# Reshaping a minibinder against an archaeal acyltransferase

The binder covers a surface of this archaeal acyltransferase that is built mostly from loops, where exposed aromatic rings lie among serines and asparagines. The binder itself is a chain of 63 residues with two helices.

Target sequence: MNRVSKEYNDFCIIVGKPKIADNVWIGYFTLLDGSGGLIVEENVSISSGAQIITHSTHVRTVRESKFINGRKNDKDVLHAPVKIERGCFIGSNAVVLMGVTIGHHSIIGAGTVVTKDVPPYSMVTGVPGKVTGSSKKFLKNDSKD

Starting binder: GGKKMDFKGMTPNEMMVAGLEAELEDLEAMKKKSDEPEWVQVFIDIVAAELAEYQARVAAENQ

Here is the predicted structure of the unmutated complex.
């Protein structure tokens, strides 16, 4: 287990060494898992409670294979990178799963679980996350008051 | 940079209120630095709406 990192605030947990660009905001109670590779481009906001995941131990747990021949079994720990492109907003308590690229200027709604790549300028909501519209609609303040 | 916070004695909803309040301050600073300040305003509007929701939850806890 990597240490709690204080590079950004006292209440985010950073695992490994993610590559985080300038002008990125990382909220409180977040997890940024860089163990499988994490790139966060500029002008990204990661809201409170969000979790970015780049590994999973579920195969190791299901196979009951934490140790093989007296050694810790790292073969059943899955890793896959995440990339969050410039200008994305990751909503509060959202989860981004391993292997996902979130295309630039996309908005991930609060509580969303993103399980696959997101095209640029998308709005993604739900569990599992689905593209429910274009994020561009928010720039014009049209039907939202 | 983050701010030093003390969450002792807070409920989870109270902690979210504090975190979202801090996030709004940070997003205002982000807006001033951004080459796309109108886009950052979208972030601010979203967080402000969430903050209002959590504030309502905290008010319900105190009844």
């Amino acid at each position: 287990m990597n240490r709690v990192s204080k590079e950004y605030n006292d209440f985010c947990i950073i695992v490994g060494k993610p590559k985080i660009a300038d002008n990125v905001w990382i909220g409180y109670f977040t997890l940024l898992d860089g163990s499988g590779g994490l790139i966060v481009e500029e002008n990204v906001s990661i809201s409170s409670g969000a979790q970015i995941i780049t590994h999973s131990t579920h195969v190791r747990t299901v196979r009951e294979s934490k140790f093989i021949n007296g050694r810790k079994n790292d073969k059943d720990v899955l890793h896959a990178p995440v990339k969050i492109e410039r200008g994305c907003f990751i909503g509060s308590n959202a989860v981004v799963l391993m292997g996902v690229t979130i295309g630039h200027h996309s908005i991930i709604g609060a509580g969303t679980v993103v399980t696959k790549d997101v095209p640029p300028y998308s709005m993604v909501t739900g569990v599992p996350g689905k593209v429910t519209g274009s994020s561009k609609k928010f720039l014009k303040n049209d039907s939202k008051d | 940079g983050g701010k030093k916070m003390d969450f002792k004695g807070m409920t989870p909803n109270e902690m979210m209120v504090a975190g979202l309040e801090a996030e709004l301050e940070d997003l205002e600073a982000m807006k001033k630095k951004s080459d796309e300040p109108e886009w950052v305003q979208v972030f601010i509007d979203i967080v402000a709406a969430e903050l209002a929701e959590y504030q309502a939850r905290v008010a319900a806890e105190n009844q």

All structures and binding effects here are model predictions, and experiments might show something different. Each variant is compared with the baseline, the best design up to that point. Replaced residues always belong to the binder, and the partners they touch belong to the target.

## M5E and L20T

Met5 rests against the target's Phe11 and Tyr28, while Leu20 grazes Ser47 and Ser48. What happens when both become polar?

Result: The variant is a poorer predicted binder and cannot be placed reliably. A carboxylate may suit the aromatic pair badly, though Thr20 could also be responsible.

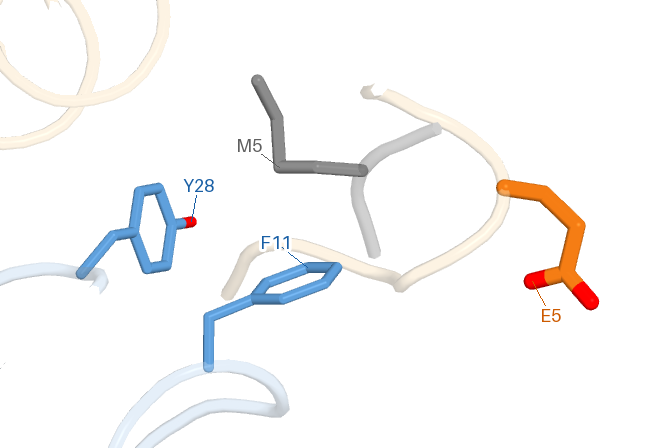
M5E near the target's Phe11 and Tyr28, laid onto the baseline pose, with old side chains gray, new ones orange and target residues blue. Only one of the repeated predictions is pictured each time, with dashes for its possible hydrogen bonds; the discussion ignores those that don't recur across predictions.

## D26L and E36S

Asp26 lies against the target's Trp25, while Glu36 forms a salt bridge with Arg86 and a hydrogen bond with His105. Can leucine and serine replace these acids?

Result: The calculation strongly disfavors the pair and finds no dependable pose. Serine is short and uncharged, so losing the salt bridge is a plausible cause.

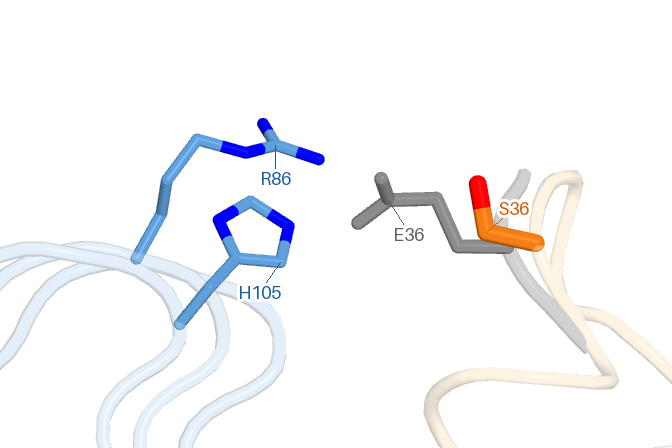
E36S laid onto the baseline pose, with the target's Arg86 and His105.

## G19A and E50D

Gly19 skims the target's Tyr28 and Ser48, and Glu50 hydrogen-bonds to Ser92. How does adding a methyl group while shortening the acid fare?

Result: The variant is favored by the calculation and becomes the baseline. Ala19 nestles against Tyr28 and Phe29, while Asp50 only brushes Ser92 and Ala110. Alanine probably fills a small gap and steadies the first helix, although its effect is not isolated.

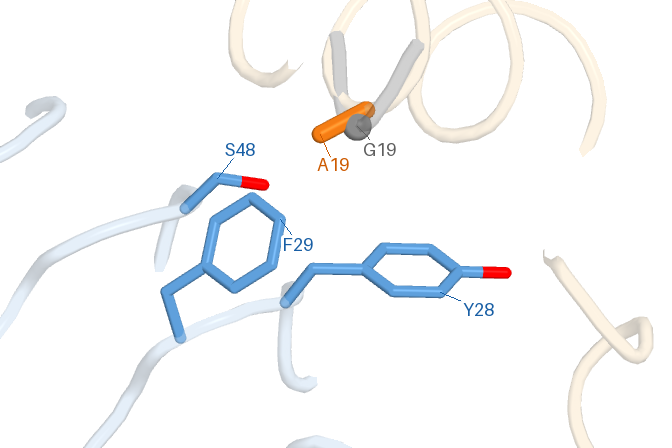
G19A with the target's Tyr28, Phe29 and Ser48.

## M16L, A19M and I46T

Met16 touches the target's Phe29 and Ser48, Ala19 touches Tyr28 and Phe29, and Ile46 touches Phe89 and Ile107. What follows from reshaping all three?

Result: This is a much poorer predicted binder, with an uncertain placement. Methionine may crowd the space at 19, and threonine brings a hydroxyl to a nonpolar patch.

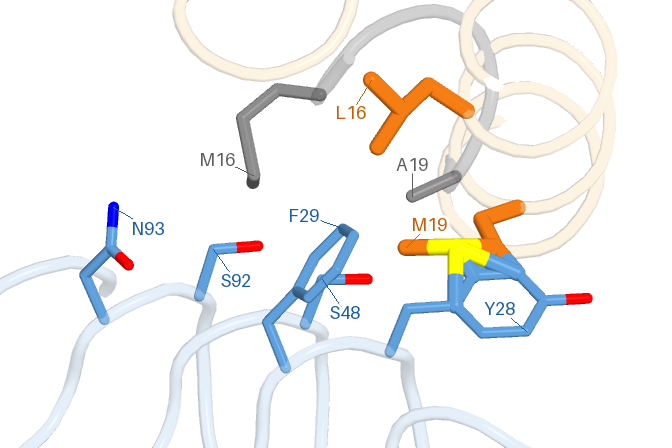
A19M and M16L with the target's Tyr28, Phe29 and Ser48.

## M5R and A22V

Met5 and Ala22 both lean on the target's Tyr28. Do arginine and valine make a difference?

Result: Predicted binding is about unchanged, and the baseline stays. Arg5 touches Phe11 and hydrogen-bonds to Tyr28, while Val22 keeps the Tyr28 contact. Both seem to fit without a net benefit.

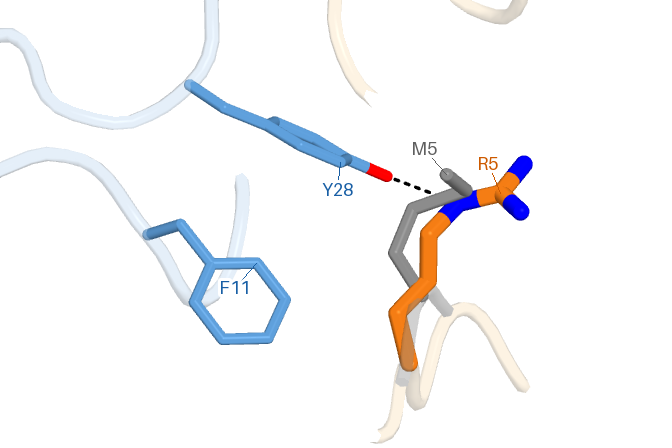
M5R with the target's Phe11 and Tyr28.

## K33M, E36D and D45E

Lys33 meets the target's Asn23, Glu36 holds Arg86 and His105, and Asp45 has no lasting partner. What if the lysine loses its charge and the acids trade lengths?

Result: The calculation disfavors the variant and leaves its pose unresolved. Aspartate at 36 may be too short for its partners, though the other replacements could contribute.

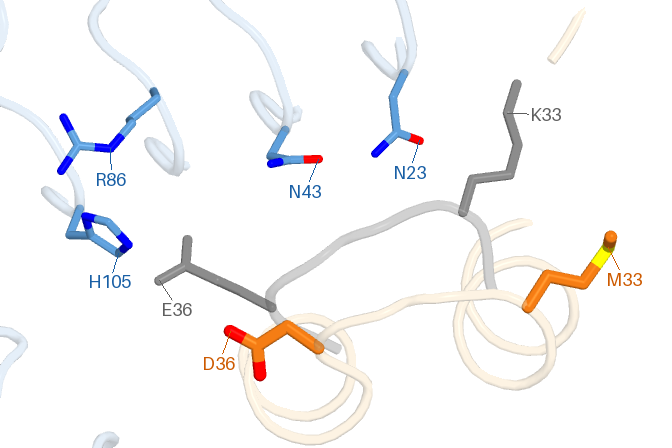
E36D and K33M with the target's Asn23, Arg86 and His105.

## M16Y and S34E

Met16 sits against the target's Phe29 and Ser48, and Ser34 lightly touches Asn23 and Asn43. How do larger side chains fare here?

Result: The variant is strongly disfavored by the calculation, with no trustworthy pose. A rigid ring may not fit where flexible methionine does, but Glu34 is an equally untested suspect.

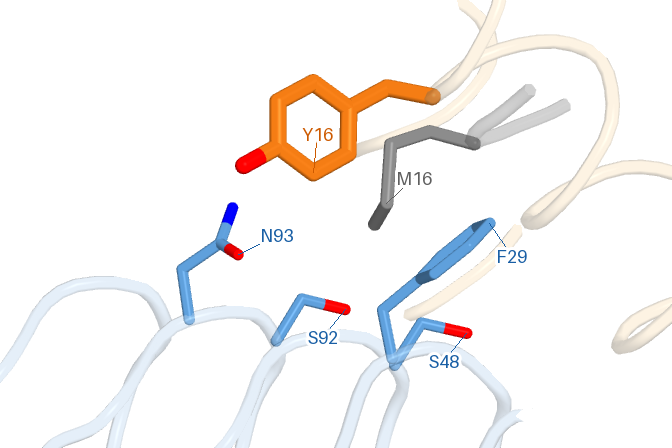
M16Y with the target's Phe29, Ser48, Ser92 and Asn93.

## D26E, F43M and D50E

Asp26 touches the target's Trp25, Phe43 covers Ser45, Gly87, Cys88 and Phe89, and Asp50 brushes Ser92 and Ala110. What do longer acids and a methionine do?

Result: They give a poorer predicted binder. Glu26 keeps Trp25 and Glu50 bonds to Ser92, but Met43 retains only Gly87 and Phe89. The binder's Met16 and Ala19 also lose the target's Phe29. Removing the broad ring at 43 is a likely cost.

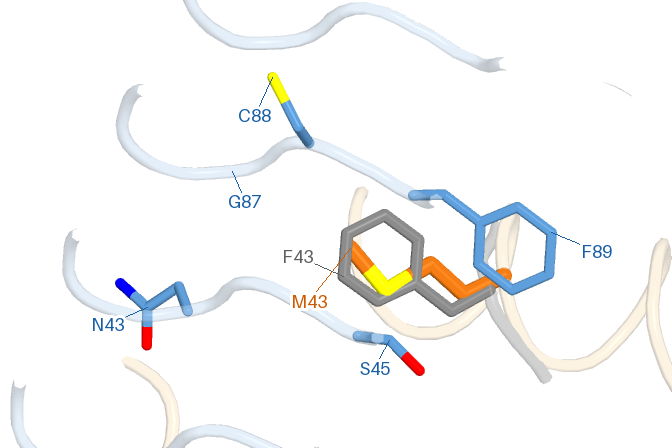
F43M with the target's Ser45, Gly87, Cys88 and Phe89.

## G1P and I46L

Gly1 grazes the target's Lys6, while Ile46 contacts Phe89 and Ile107. Do proline and leucine change anything?

Result: The calculation rates the variant about level with the baseline, which is retained. Pro1 has no persistent partner, and Leu46 keeps both contacts, suggesting that this patch accepts either branched shape.

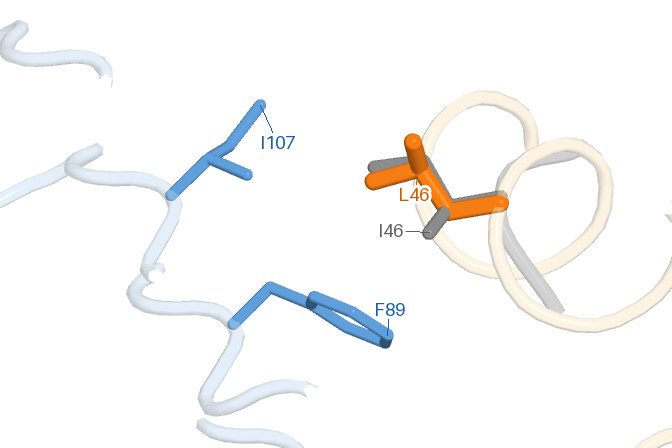
I46L with the target's Phe89 and Ile107.

## L27H and W39D

Leu27 skims the target's Trp25 and Ser45. Trp39 hydrogen-bonds to the Gly87 backbone and lies against His105, Ile107, Ser135 and Leu139. Can histidine and aspartate take over?

Result: The variant is disfavored by the calculation. The pose shifts, and although His27 touches Trp25 and bonds to Ser45, Asp39 holds nothing steadily. Emptying the tryptophan's site probably outweighs the new bond.

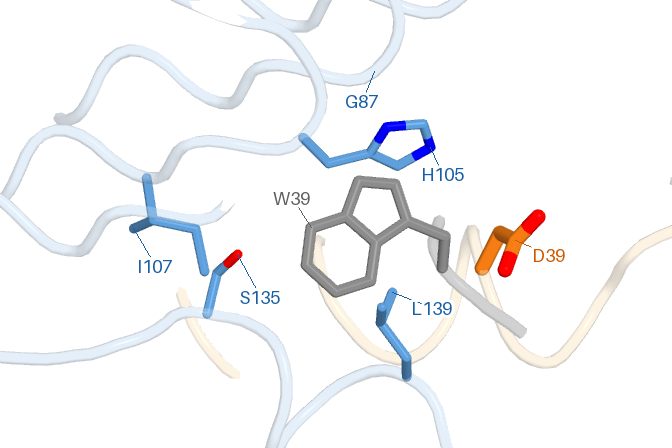
W39D with the target's Gly87, His105, Ile107, Ser135 and Leu139.

## F7V and F43Y

Phe7 meets the target's Phe11, Tyr28 and Phe29, while Phe43 spans Ser45 and Gly87 through Phe89. What if one shrinks and the other gains a hydroxyl?

Result: A far poorer predicted binder emerges, without a reliable placement. Valine may be too small for the aromatic cluster, and the hydroxyl may be awkward to bury.

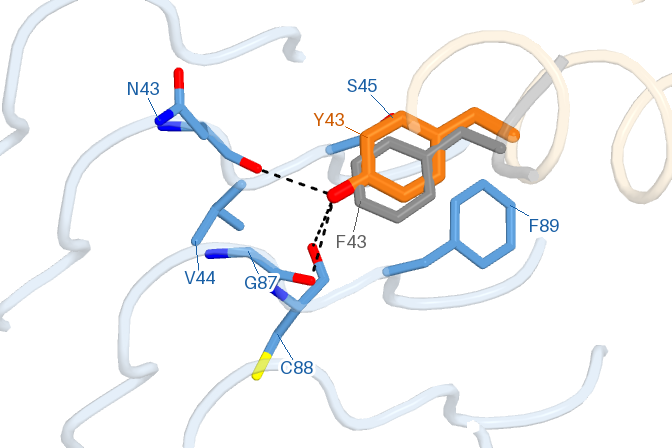
F43Y with the target's Ser45, Gly87, Cys88 and Phe89.

## E23D and E36F

Glu23 touches the target's Trp25 and bonds to Ser47 and the Ser48 backbone. Glu36 pairs with Arg86 and His105. How do a shorter acid and a ring compare?

Result: The calculation heavily disfavors them and settles on no firm pose. Phenylalanine cannot supply the polar bonds at 36, which may explain the loss without implicating Asp23.

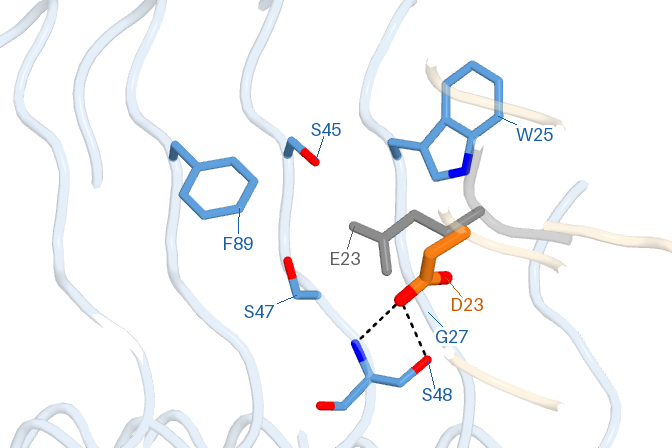
E23D with the target's Trp25, Ser47 and Ser48.

## E23N, D26P and D45S

Glu23 engages the target's Trp25, Ser47 and Ser48, Asp26 touches Trp25, and Asp45 has no regular partner. What does removing three charges do?

Result: Predicted binding holds roughly steady, so the baseline remains. The binder's Asn23 hydrogen-bonds to Trp25, Pro26 rests against that ring, and its Ser45 stays free. These charges appear dispensable as a group.

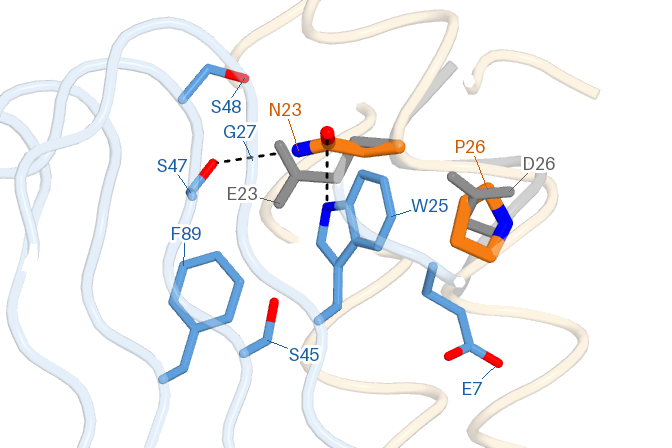
E23N and D26P with the target's Trp25, Ser47 and Ser48.

## A22V, D26E and I46F

Ala22 contacts the target's Tyr28, Asp26 contacts Trp25, and Ile46 contacts Phe89 and Ile107. What happens when all three grow?

Result: The variant is a better predicted binder, and all three replacements carry forward. Val22 and Glu26 keep their partners, while Phe46 extends its reach to Met123 and Phe138. Fuller coverage of this hydrophobic patch is the likeliest reason, though it is not tested alone.

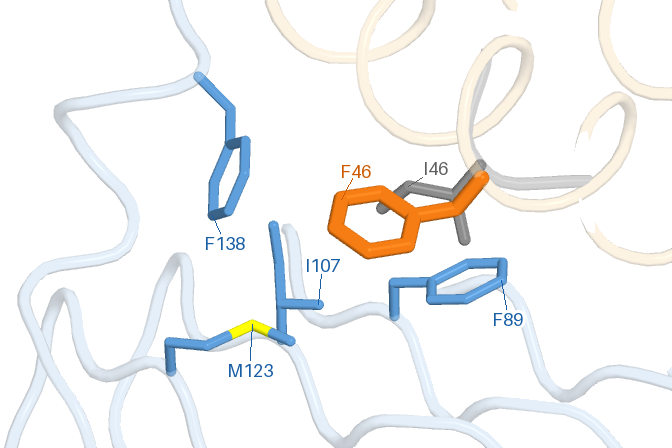
I46F with the target's Phe89, Ile107, Met123 and Phe138.

## W39Y and D50R

Trp39 fills the site between the target's Gly87, His105 and Leu139, and Asp50 now bonds to Ser92. Can tyrosine and arginine serve instead?

Result: The pair is sharply disfavored by the calculation, and its placement is doubtful. Tyrosine may fail to reproduce the indole's shape and backbone bond, or the long cation at 50 may interfere.

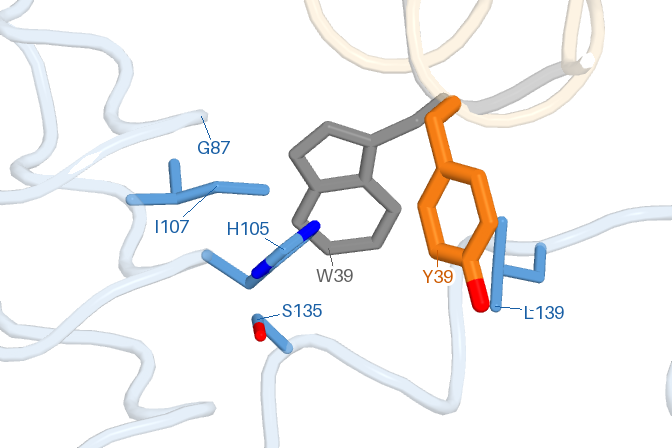
W39Y laid onto the baseline pose, with the target's Gly87, His105, Ile107 and Leu139.

## M5R and L27N

Met5 leans on the target's Tyr28, and Leu27 only grazes Ser45. What do arginine and asparagine bring?

Result: The calculation favors this variant, making it the baseline. Arg5 keeps Tyr28, and Asn27 hydrogen-bonds to Ser45. Since M5R earlier belonged to a neutral pair, the amide meeting a hydroxyl may matter more.

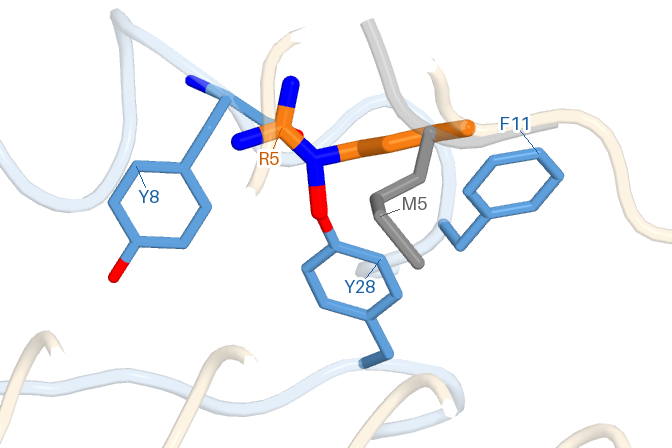
M5R with the target's Tyr8, Phe11 and Tyr28.

## G2N and E23D

Gly2 brushes the target's Tyr28, while Glu23 touches Trp25 and bonds to Ser47 and Ser48. How do asparagine and aspartate fare on this baseline?

Result: They yield a better predicted binder, and both are kept. Asn2 has no stable partner, but Asp23 bonds to Trp25 and to both the side chain and backbone of Ser48. The shorter acid may fit these donors better. This also points toward E36F in the earlier loss involving E23D, although the baseline has since changed.

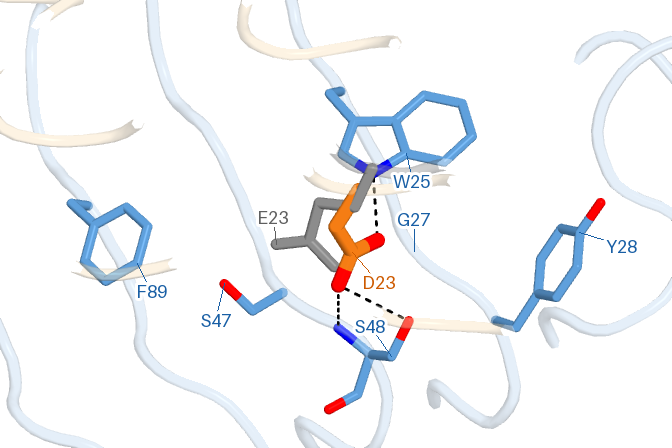
E23D with the target's Trp25, Ser47 and Ser48.

## W39Q and F43Y

Trp39 bonds to the target's Gly87 and reaches His105, Ile107, Ser135 and Leu139. Phe43 covers Ser45, Gly87 through Phe89, and Ile107. What do more polar side chains do here?

Result: The variant is a poorer predicted binder. Gln39 keeps the Gly87 bond but otherwise rests only on His105. Tyr43 keeps its contacts and adds bonds to the backbone of the target's Asn43, Gly87 and Cys88. These apparently cannot offset the lost indole surface or the cost of burying polar groups.

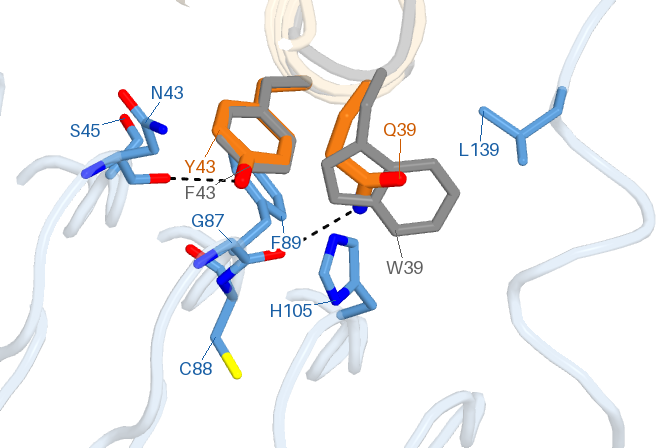
F43Y and W39Q with the target's Asn43, Gly87, Cys88 and His105.

## V22Y and F46V

Val22 touches the target's Trp25 and Tyr28, while Phe46 spans Phe89, Ile107, Met123 and Phe138. What if the first grows and the second shrinks?

Result: The calculation strongly disfavors the exchange. Tyr22 keeps the same partners, but Val46 reaches only Phe89. Uncovering the hydrophobic patch probably accounts for much of the loss.

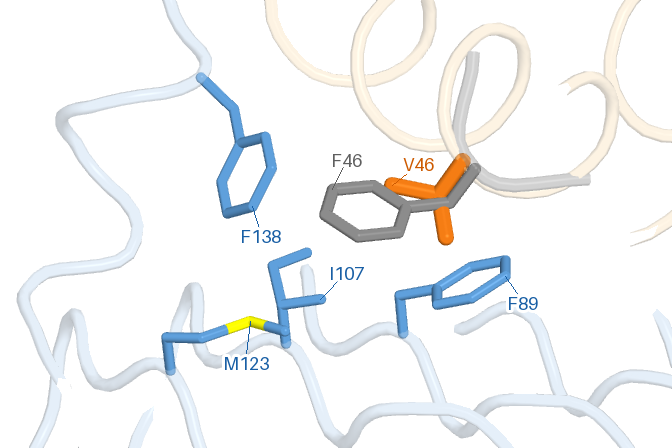
F46V with the target's Phe89, Ile107, Met123 and Phe138.

## The final design

The best design carries G2N, M5R, G19A, A22V, E23D, D26E, L27N, I46F and E50D. It is a far better predicted binder than the start, with a confidently modelled interface.

Final binder: GNKKRDFKGMTPNEMMVAALEVDLEENEAMKKKSDEPEWVQVFIDFVAADLAEYQARVAAENQ

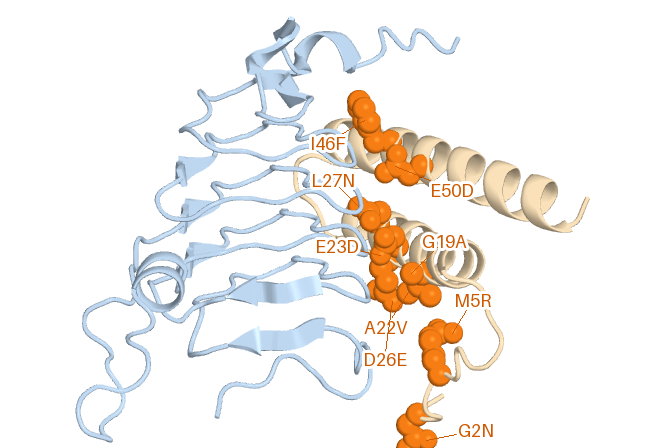
The final complex, with the target pale blue, the binder pale orange and side chains that differ from the start as orange spheres.

## What this target wants

The predictions favor three aromatic side chains on the binder's second helix. Trp39 combines broad packing with a bond to the target's Gly87 backbone, Phe43 covers Gly87 through Phe89, and Phe46 spans Phe89, Ile107, Met123 and Phe138. Just before that helix, they favor Glu36 facing the target's Arg86 and His105.

Around the target's Tyr28 and Phe29, the favored designs place the binder's Phe7 and compact nonpolar residues, Ala19 and Val22. Short polar side chains suit the neighboring serines, with the binder's Asp23 bonding to Ser48 and its Asn27 to Ser45.

The calculation disfavors every variant that alters binder position 16, 36, 39 or 43, or puts valine or threonine at 46. Those changes look best avoided, although each comes with other replacements, so individual blame remains an inference. Extra hydrogen bonds are not predicted to rescue a design that gives up broad aromatic packing.